Designing a nanobody against Immunity protein 22

The target is Immunity protein 22 of a polymorphic toxin system from Burkholderiaceae.

Target sequence, possibly a single domain of the protein: MGHMHKDLKVSAWIGKFSGAHDLIHYVETGYDPSGNSTNQFWSEIGISWFDDDFREASILSSGNDTLADELQEFSYGETFADELFRRLTQMRQPGMDGLILLYDFDYPNVGGQRLRSRVAFVGTFDYRK

Starting nanobody, numbered sequentially along the chain: EVQLVESGGGLVQPGGSLRLSCAASGFYFGFYAMGWFRQAPGQEREFVAAIGITGRRTDYSDSAEGRFTISRDNAKNTVYLQMNSLKPEDTGVYFCARRRLFRRSTRNAVWGQGTQVTVSS

Folding the sequences together gives this model.
């Protein structure tokens, strides 16, 4: 399943990671011996490619005390952080601190995502530039 | 805590070259796009070059295209600007910038202290 470009949409996932190094390895693009790109995050959410320059990722603080402020710090976060915050507080479990955002991407809900994935899809949100 | 430290500026004659470096610390460098901006006295800070998270995408201002090359070494947490064929109008303070997305915008940028580049006879 390929990349689905959609201006002014951002899609979000949350998962458990042992820290930023672990999250970086999960989302980074590697290359096999034939020169084909590989990416653990893409594989698990059922896409074949995404432009990593439209991806943001971060390890959030534990709990929700500073969450709203942290979400404001992502690109254009002031325009979608409130709705993302509401979704996260409904579904976030202890240790779900790794947030991944794909900008200009309207993820088809759950059709391609593997059942045993490190991340849970939070939602797709409108944002403004 | 977040720090960007530029170096490599100096005085150079027209036609000369300089290589700027920006050492990053206090954040996870591999999650961010990076850029170079410059500011001449009495002028607004202007875009020079940007590079995406992986180093594969680059963008340049019209004045920099063909003369400057931005690059990054994620293992060393460093972004570079190779400046060739320097002209007096390139004179200014050059700032390294951290951004989450690959863009020319200064919105939500984190800045270094800058390094002076002076191009004169």
């Amino acid at each position: 399943m390929g990349h689905m470009h959609k201006d002014l949409k951002v899609s979000a996932w949350i998962g458990k990671f042992s820290g930023a190094h672990d999250l970086i390895h999960y989302v980074e693009t590697g290359y096999d011996p034939s020169g084909n790109s590989t990416n653990q995050f893409w594989s698990e959410i059922g896409i074949s490619w995404f432009d990593d320059d439209f991806r943001e990722a971060s390890i959030l603080s534990s709990g929700n005390d500073t969450l709203a402020d942290e979400l404001q710090e992502f690109s254009y976060g002031e325009t979608f952080a409130d709705e993302l915050f509401r979704r996260l507080t409904q579904m976030r479990q202890p240790g779900m601190d790794g947030l991944i955002l794909l900008y200009d991407f309207d993820y088809p809900n759950v059709g391609g995502q593997r059942l045993r994935s490190r991340v849970a899809f939070v939602g797709t949100f409108d944002y403004r530039k | 805590e977040v720090q960007l430290v530029e170096s490599g500026g100096g005085l150079v004659q027209p036609g000369g070259s300089l290589r700027l470096s920006c050492a990053a610390s206090g954040f996870y460098f591999g999650f961010y796009a990076m850029g170079w901006f410059r500011q001449a006295p009495g002028q607004e800070r202007e875009f020079v070059a940007a590079i995406g998270i992986t180093g594969r995408r680059t963008d340049y201002s019209d004045s920099a295209e063909g003369r400057f090359t931005i690059s990054r070494d994620n293992a060393k947490n460093t972004v570079y600007l190779q400046m060739n064929s320097l002209k007096p109008e390139d004179t200014g303070v050059y700032f390294c910038a951290r951004r989450r997305l690959f863009r020319r915008s200064t919105r939500n940028a984190v800045w270094g202290q800058g390094t002076q580049v002076t191009v004169s006879s």

Every structure and effect described here is a prediction, and none rests on a binding measurement.

The first mutant carries F31M in the nanobody's CDR1, and the substitution is predicted to be helpful. Phenylalanine rests against the target's L23, I24 and A57, whereas methionine lies against I24 and V27. The flexible chain may fit this hydrophobic patch more comfortably, although the binder's R100 loses a hydrogen bond to the backbone of target A57. This mutant becomes the template, the best design so far, on which further substitutions are made.

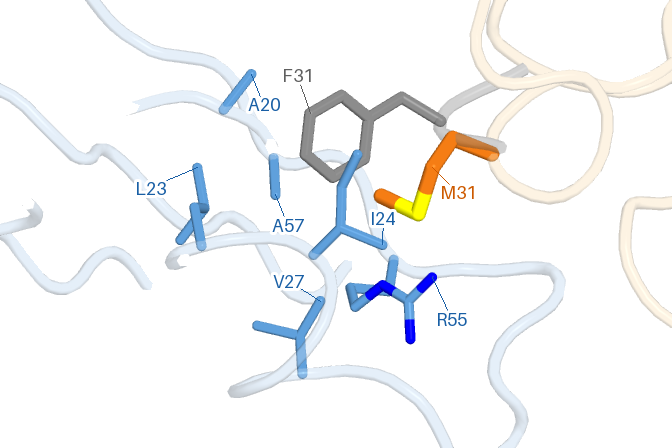
F31M beside target L23, I24, V27 and A57, with the old side chain in gray, the new one in orange and target residues in blue. These views use one predicted model apiece and draw its polar contacts as dashes; the description keeps to bonds found in a majority of the models.

R100Q, in CDR3, is expected to reduce affinity sharply. Arginine lies along the target's E56 and F74, while glutamine only grazes A57, S58 and I59. The nanobody shifts and finds some new contacts, but its R57 loses a salt bridge to target D51, and its L101 leaves target S75 and Y103. The arginine seems to help hold the whole binder in position, and the template keeps it.

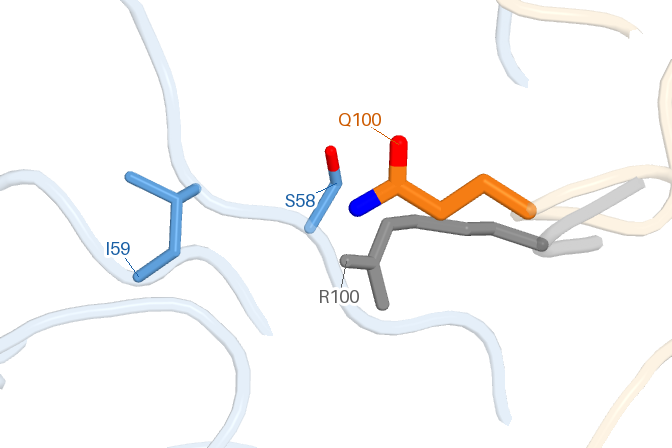
R100Q near target S58 and I59, with the old binder laid onto the new pose.

For T54Y, in CDR2, the predicted effect is strongly negative. Threonine sits against the target's D53 and hydrogen bonds to it through both backbone and side chain. With tyrosine, the nanobody cannot be placed reliably on the target, so there are no new contacts to interpret. The large ring may simply not fit where threonine does.

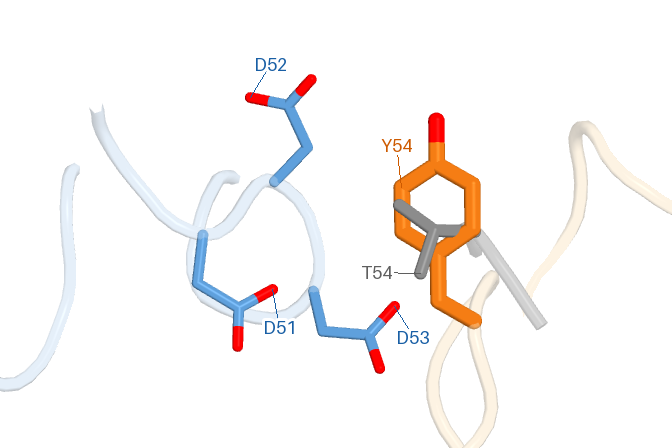
T54Y with target D51, D52 and D53.

Reversing a CDR3 charge with R107E is expected to hurt. The arginine forms a salt bridge with the target's E78, and glutamate puts a negative charge beside that same acid. Repulsion probably outweighs the hydrogen bonds gained from binder R100 to target S58 and from the backbone of binder L101 to target S75. The template is unchanged.

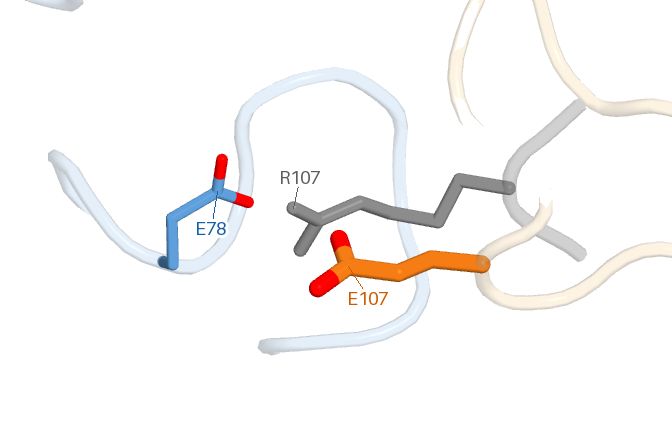
R107E next to target E78.

The double mutant T54S+L101G is predicted to be harmful. Serine preserves the hydrogen bonds to target D53 but not threonine's close packing. In CDR3, leucine nestles among the target's F54, E56, S75 and Y103, a space that glycine has no side chain to fill. The binder shifts, and its salt bridges to target D51 and E78 are lost even as new hydrogen bonds form. Removing the leucine is a plausible cause, but the two substitutions are not tested separately.

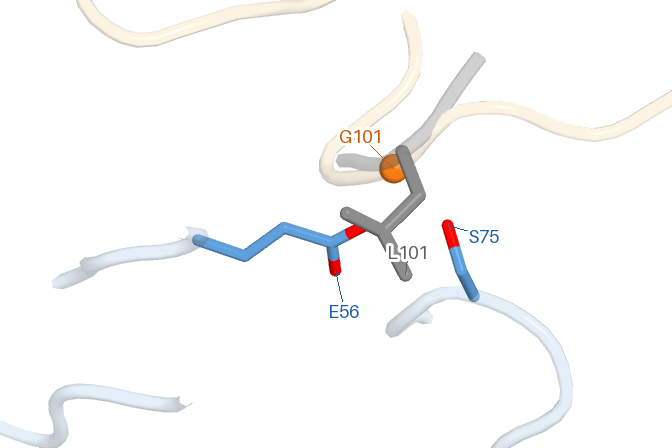
L101G near target E56 and S75, with the old binder superimposed on the new pose.

M31L+F102I is expected to enhance affinity. Leucine stays on the target's I24 and gives up methionine's contact with V27. In CDR3, F102 only brushes target D53, and isoleucine makes no lasting contact. The visible gains lie elsewhere: binder T54 now meets target D52, and the backbones of binder R57 and L101 hydrogen bond to target D53 and S75, respectively. The pair may help the loops settle, though neither substitution can take the credit alone. Both enter the template.

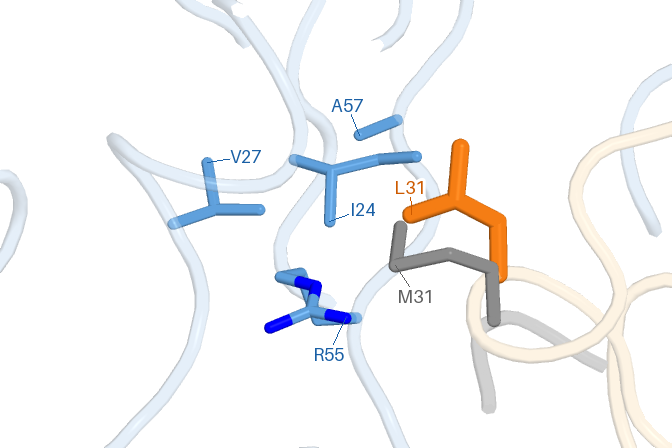
M31L with target I24, V27, R55 and A57.

L101V is predicted to be very harmful. The template's leucine fits against target F54, E56, S75 and Y103, while the valine mutant has no dependable modelled placement. Valine is also hydrophobic, but it is shorter and branches closer to the backbone, which suggests that this site depends on reach and shape.

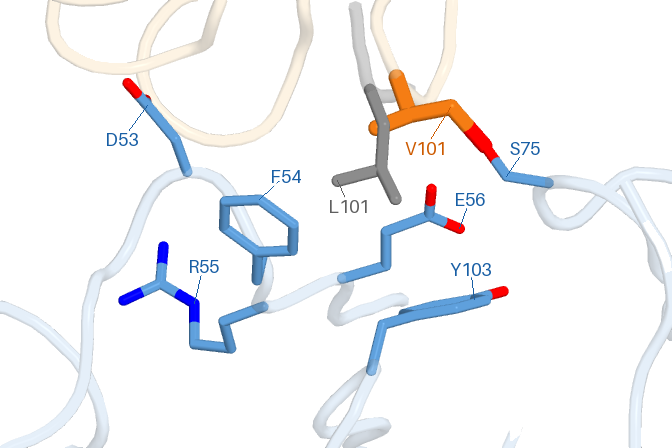
L101V among target F54, E56, S75 and Y103.

R103F, also in CDR3, is expected to hurt badly. Arginine lies against the target's S75 and Y76, and phenylalanine retains only Y76. New contacts appear elsewhere, but binder T54 parts from target D52, and binder L101 loses its backbone hydrogen bond to target S75. Removing a positive charge near the target's acidic E78 may add to the cost.

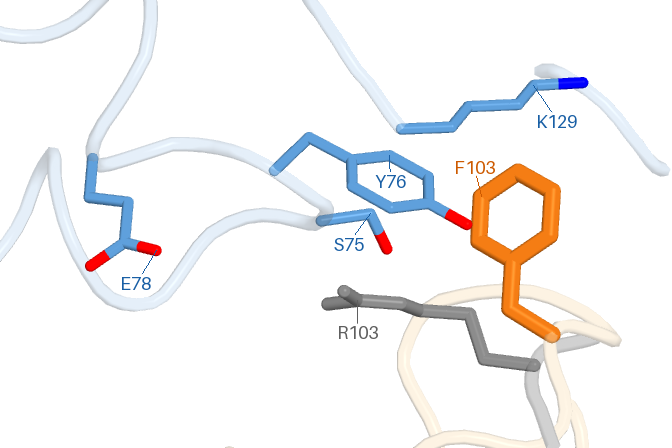
R103F with target S75, Y76, E78 and K129.

The predicted effect of R100Y is strongly negative. Tyrosine keeps arginine's contacts with target E56 and F74, extends to S58 and E73, and hydrogen bonds to S58. These contacts do not explain the result. One possibility is that arginine's positive charge matters more than extra packing in a site bordered by glutamates.

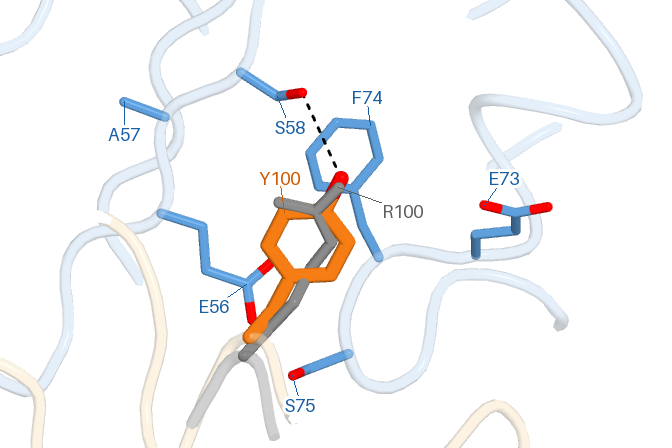
R100Y with target E56, S58, E73 and F74.

T54R is expected to reduce affinity greatly. Arginine gains a salt bridge to the target's D52, but threonine's packing and hydrogen bonds with target D53 all disappear. A favorable charge pair apparently cannot replace that close fit, so T54 stays.

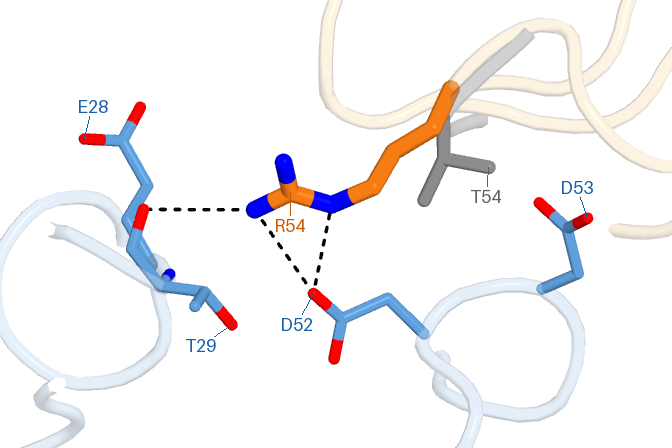
T54R near target E28, T29, D52 and D53.

G30W+R57H is predicted to be harmless, with no clear gain either. In CDR1, glycine hardly reaches target R55, while tryptophan leans on target I24. In CDR2, histidine trades arginine's salt bridge with target D51 for a hydrogen bond and maintains the contacts with D53 and F54. A gain and a loss may cancel, or both changes may matter little. Neither is carried forward.

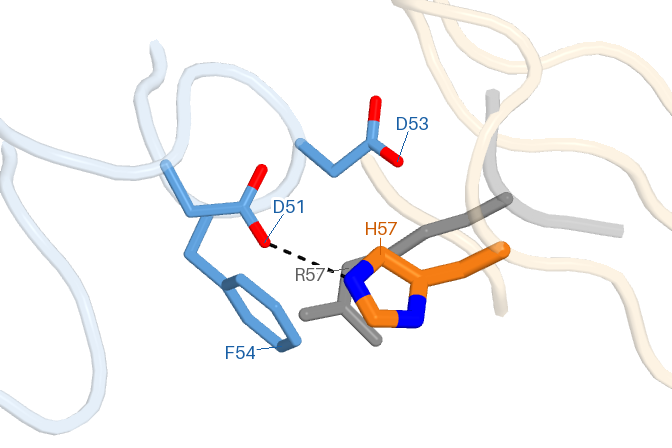
R57H with target D51, D53 and F54.

For G52S+R100L, the predicted effect is large and negative. Serine in CDR2 adds packing and a hydrogen bond to target D53, which glycine scarcely meets, and leucine touches target E56 and F74 as arginine does. Binder R57 exchanges its backbone hydrogen bond to target D53 for a salt bridge, and binder T54 loses target D52. The missing charge at position 100 would fit the earlier results, but the serine could also contribute.

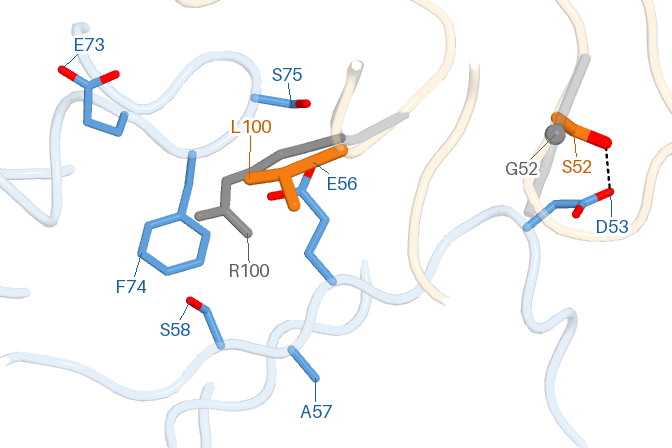
G52S+R100L with target D53, E56, F74 and nearby residues.

R107E, now made on the template containing L31 and I102, is again predicted to be harmful. Here arginine both rests on the target's E78 and forms a salt bridge with it, and glutamate leaves two like charges close together. The same result in two backgrounds supports a preference for positive charge at this position.

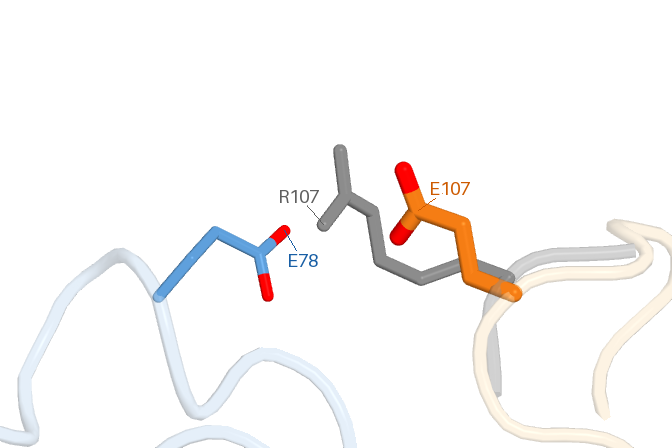
R107E alongside target E78.

I53K+N108Y is expected to hurt severely. In CDR2, lysine keeps isoleucine's backbone hydrogen bond to target D53, lies against D52 and D53, and bonds to the backbones of D52 and R55. In CDR3, tyrosine touches target Q72 and E73 but lacks asparagine's hydrogen bond to the Q72 backbone. Binder T54 also loses target D52, and binder R57 its backbone bond to target D53. The lost interactions may be worth more than the new ones, though the blame cannot be divided between the substitutions.

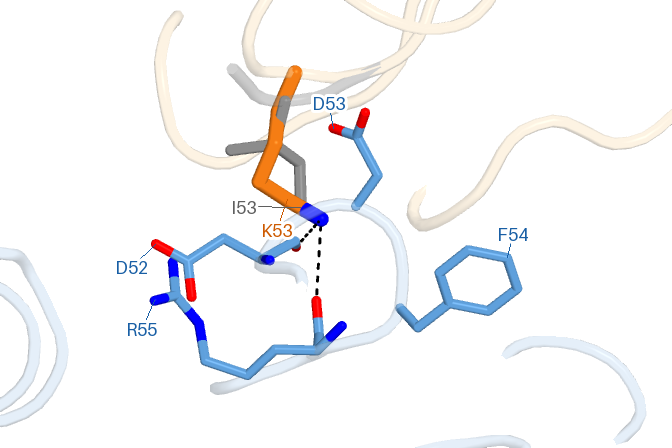
I53K with target D52, D53, F54 and R55.

R100Y+N108T is predicted to be highly harmful. Tyrosine again spreads over the target's E56, S58, E73 and F74. Threonine hydrogen bonds to the backbone of target E73 instead of Q72, and binder T54 loses touch with target D52. Since R100Y alone fares very poorly, it is probably enough to explain this outcome, and N108T does not rescue it.

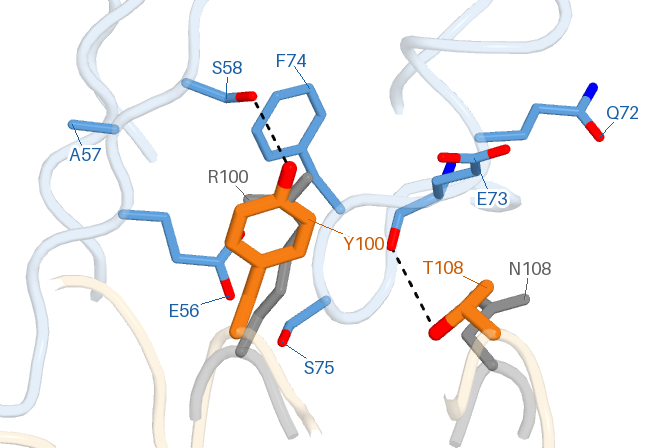
R100Y+N108T with target E56, S58, Q72, E73 and F74.

R100F+N108Y is expected to reduce affinity by a wide margin. In the template, these positions hold the target's E56 and F74 and its Q72 and E73, respectively, but the mutant yields no trustworthy arrangement of the two proteins. The specific cause is unclear, although the outcome matches those of the other mutants lacking R100.

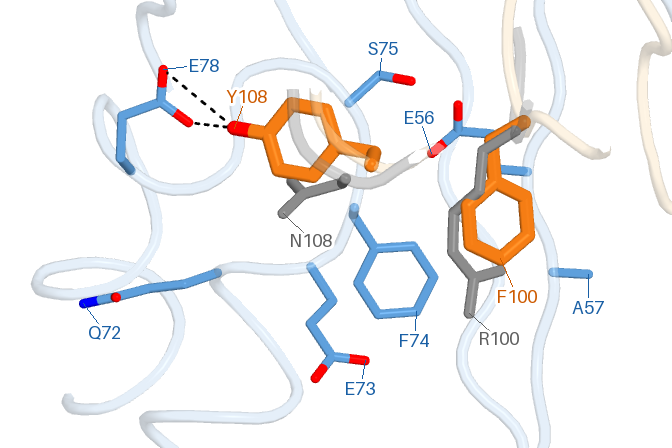
R100F+N108Y near target E56, Q72, E73 and F74.

With T54H, the predicted effect is strongly negative. Histidine only skims the target's D52 and D53, where threonine packs closely and hydrogen bonds to D53. Binder R57 loses its backbone bond to that aspartate as well. Together with tyrosine and arginine, histidine suggests that a large side chain here disrupts CDR2's hold on the acidic loop.

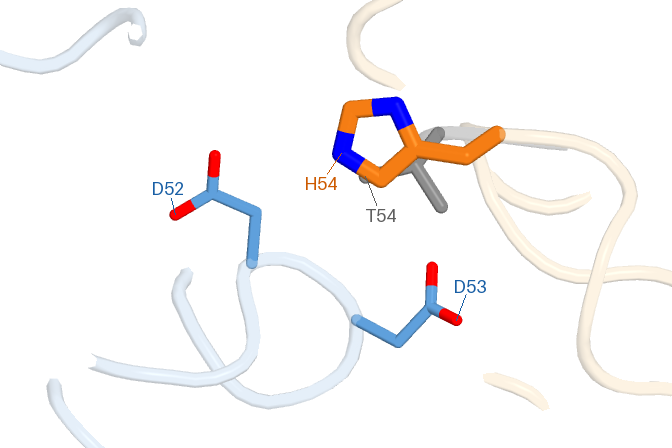
T54H beside target D52 and D53.

G30R is expected to help. Glycine makes only a glancing contact with target R55, whereas arginine reaches the target's E28 and forms a salt bridge. The benefit probably comes from adding a charge pair without giving up an existing side chain. This mutant becomes the template.

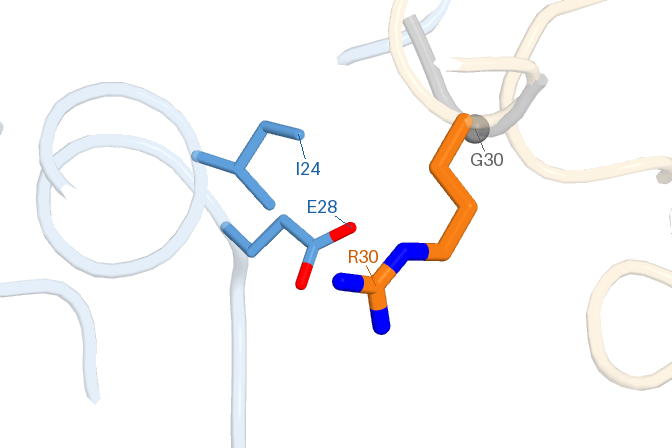
G30R with target I24 and E28.

That template is the best design overall, differing from the starting nanobody by G30R+F31L+F102I. Together these substitutions are expected to enhance affinity greatly, and the interface is modelled with confidence.

Final nanobody: EVQLVESGGGLVQPGGSLRLSCAASGFYFRLYAMGWFRQAPGQEREFVAAIGITGRRTDYSDSAEGRFTISRDNAKNTVYLQMNSLKPEDTGVYFCARRRLIRRSTRNAVWGQGTQVTVSS

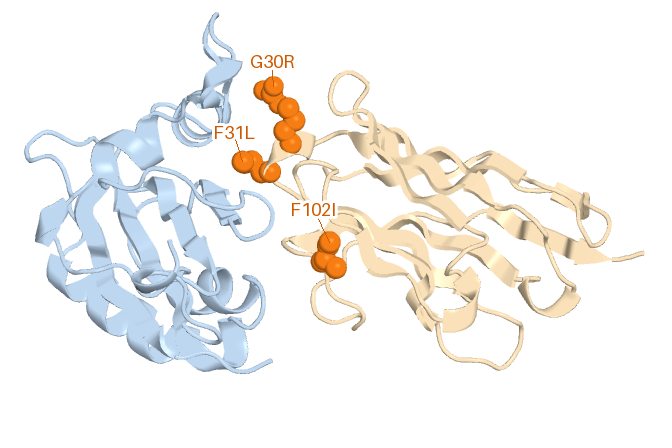
The final complex, with the target in pale blue, the binder in pale orange and the side chains changed by G30R+F31L+F102I as orange spheres.

The predictions favor a binder that meets this acidic target with well-placed arginines. Binder R30 pairs with target E28, R57 with target D51, and both R103 and R107 with target E78. Binder R100 lies against target E56 and F74, and every mutant that replaces it fares much worse, even when contacts are added. Position 57 looks more forgiving, since histidine is tolerated there alongside G30W.

Around those charges, the predictions favor close fit. In CDR2, that means a small hydrogen-bonding threonine at 54, with the backbones of binder I53, T54 and R57 all engaging target D53. In CDR3, it means leucine at 101 against target F54, E56, S75 and Y103, and perhaps asparagine at 108, which is never changed alone. In CDR1, Y28 and a nonaromatic hydrophobic residue at 31 cover the target helix around I24. The changes to avoid are bulk at binder position 54, a shorter side chain at 101, a neutral residue at 100, phenylalanine at 103 and a negative charge at 107.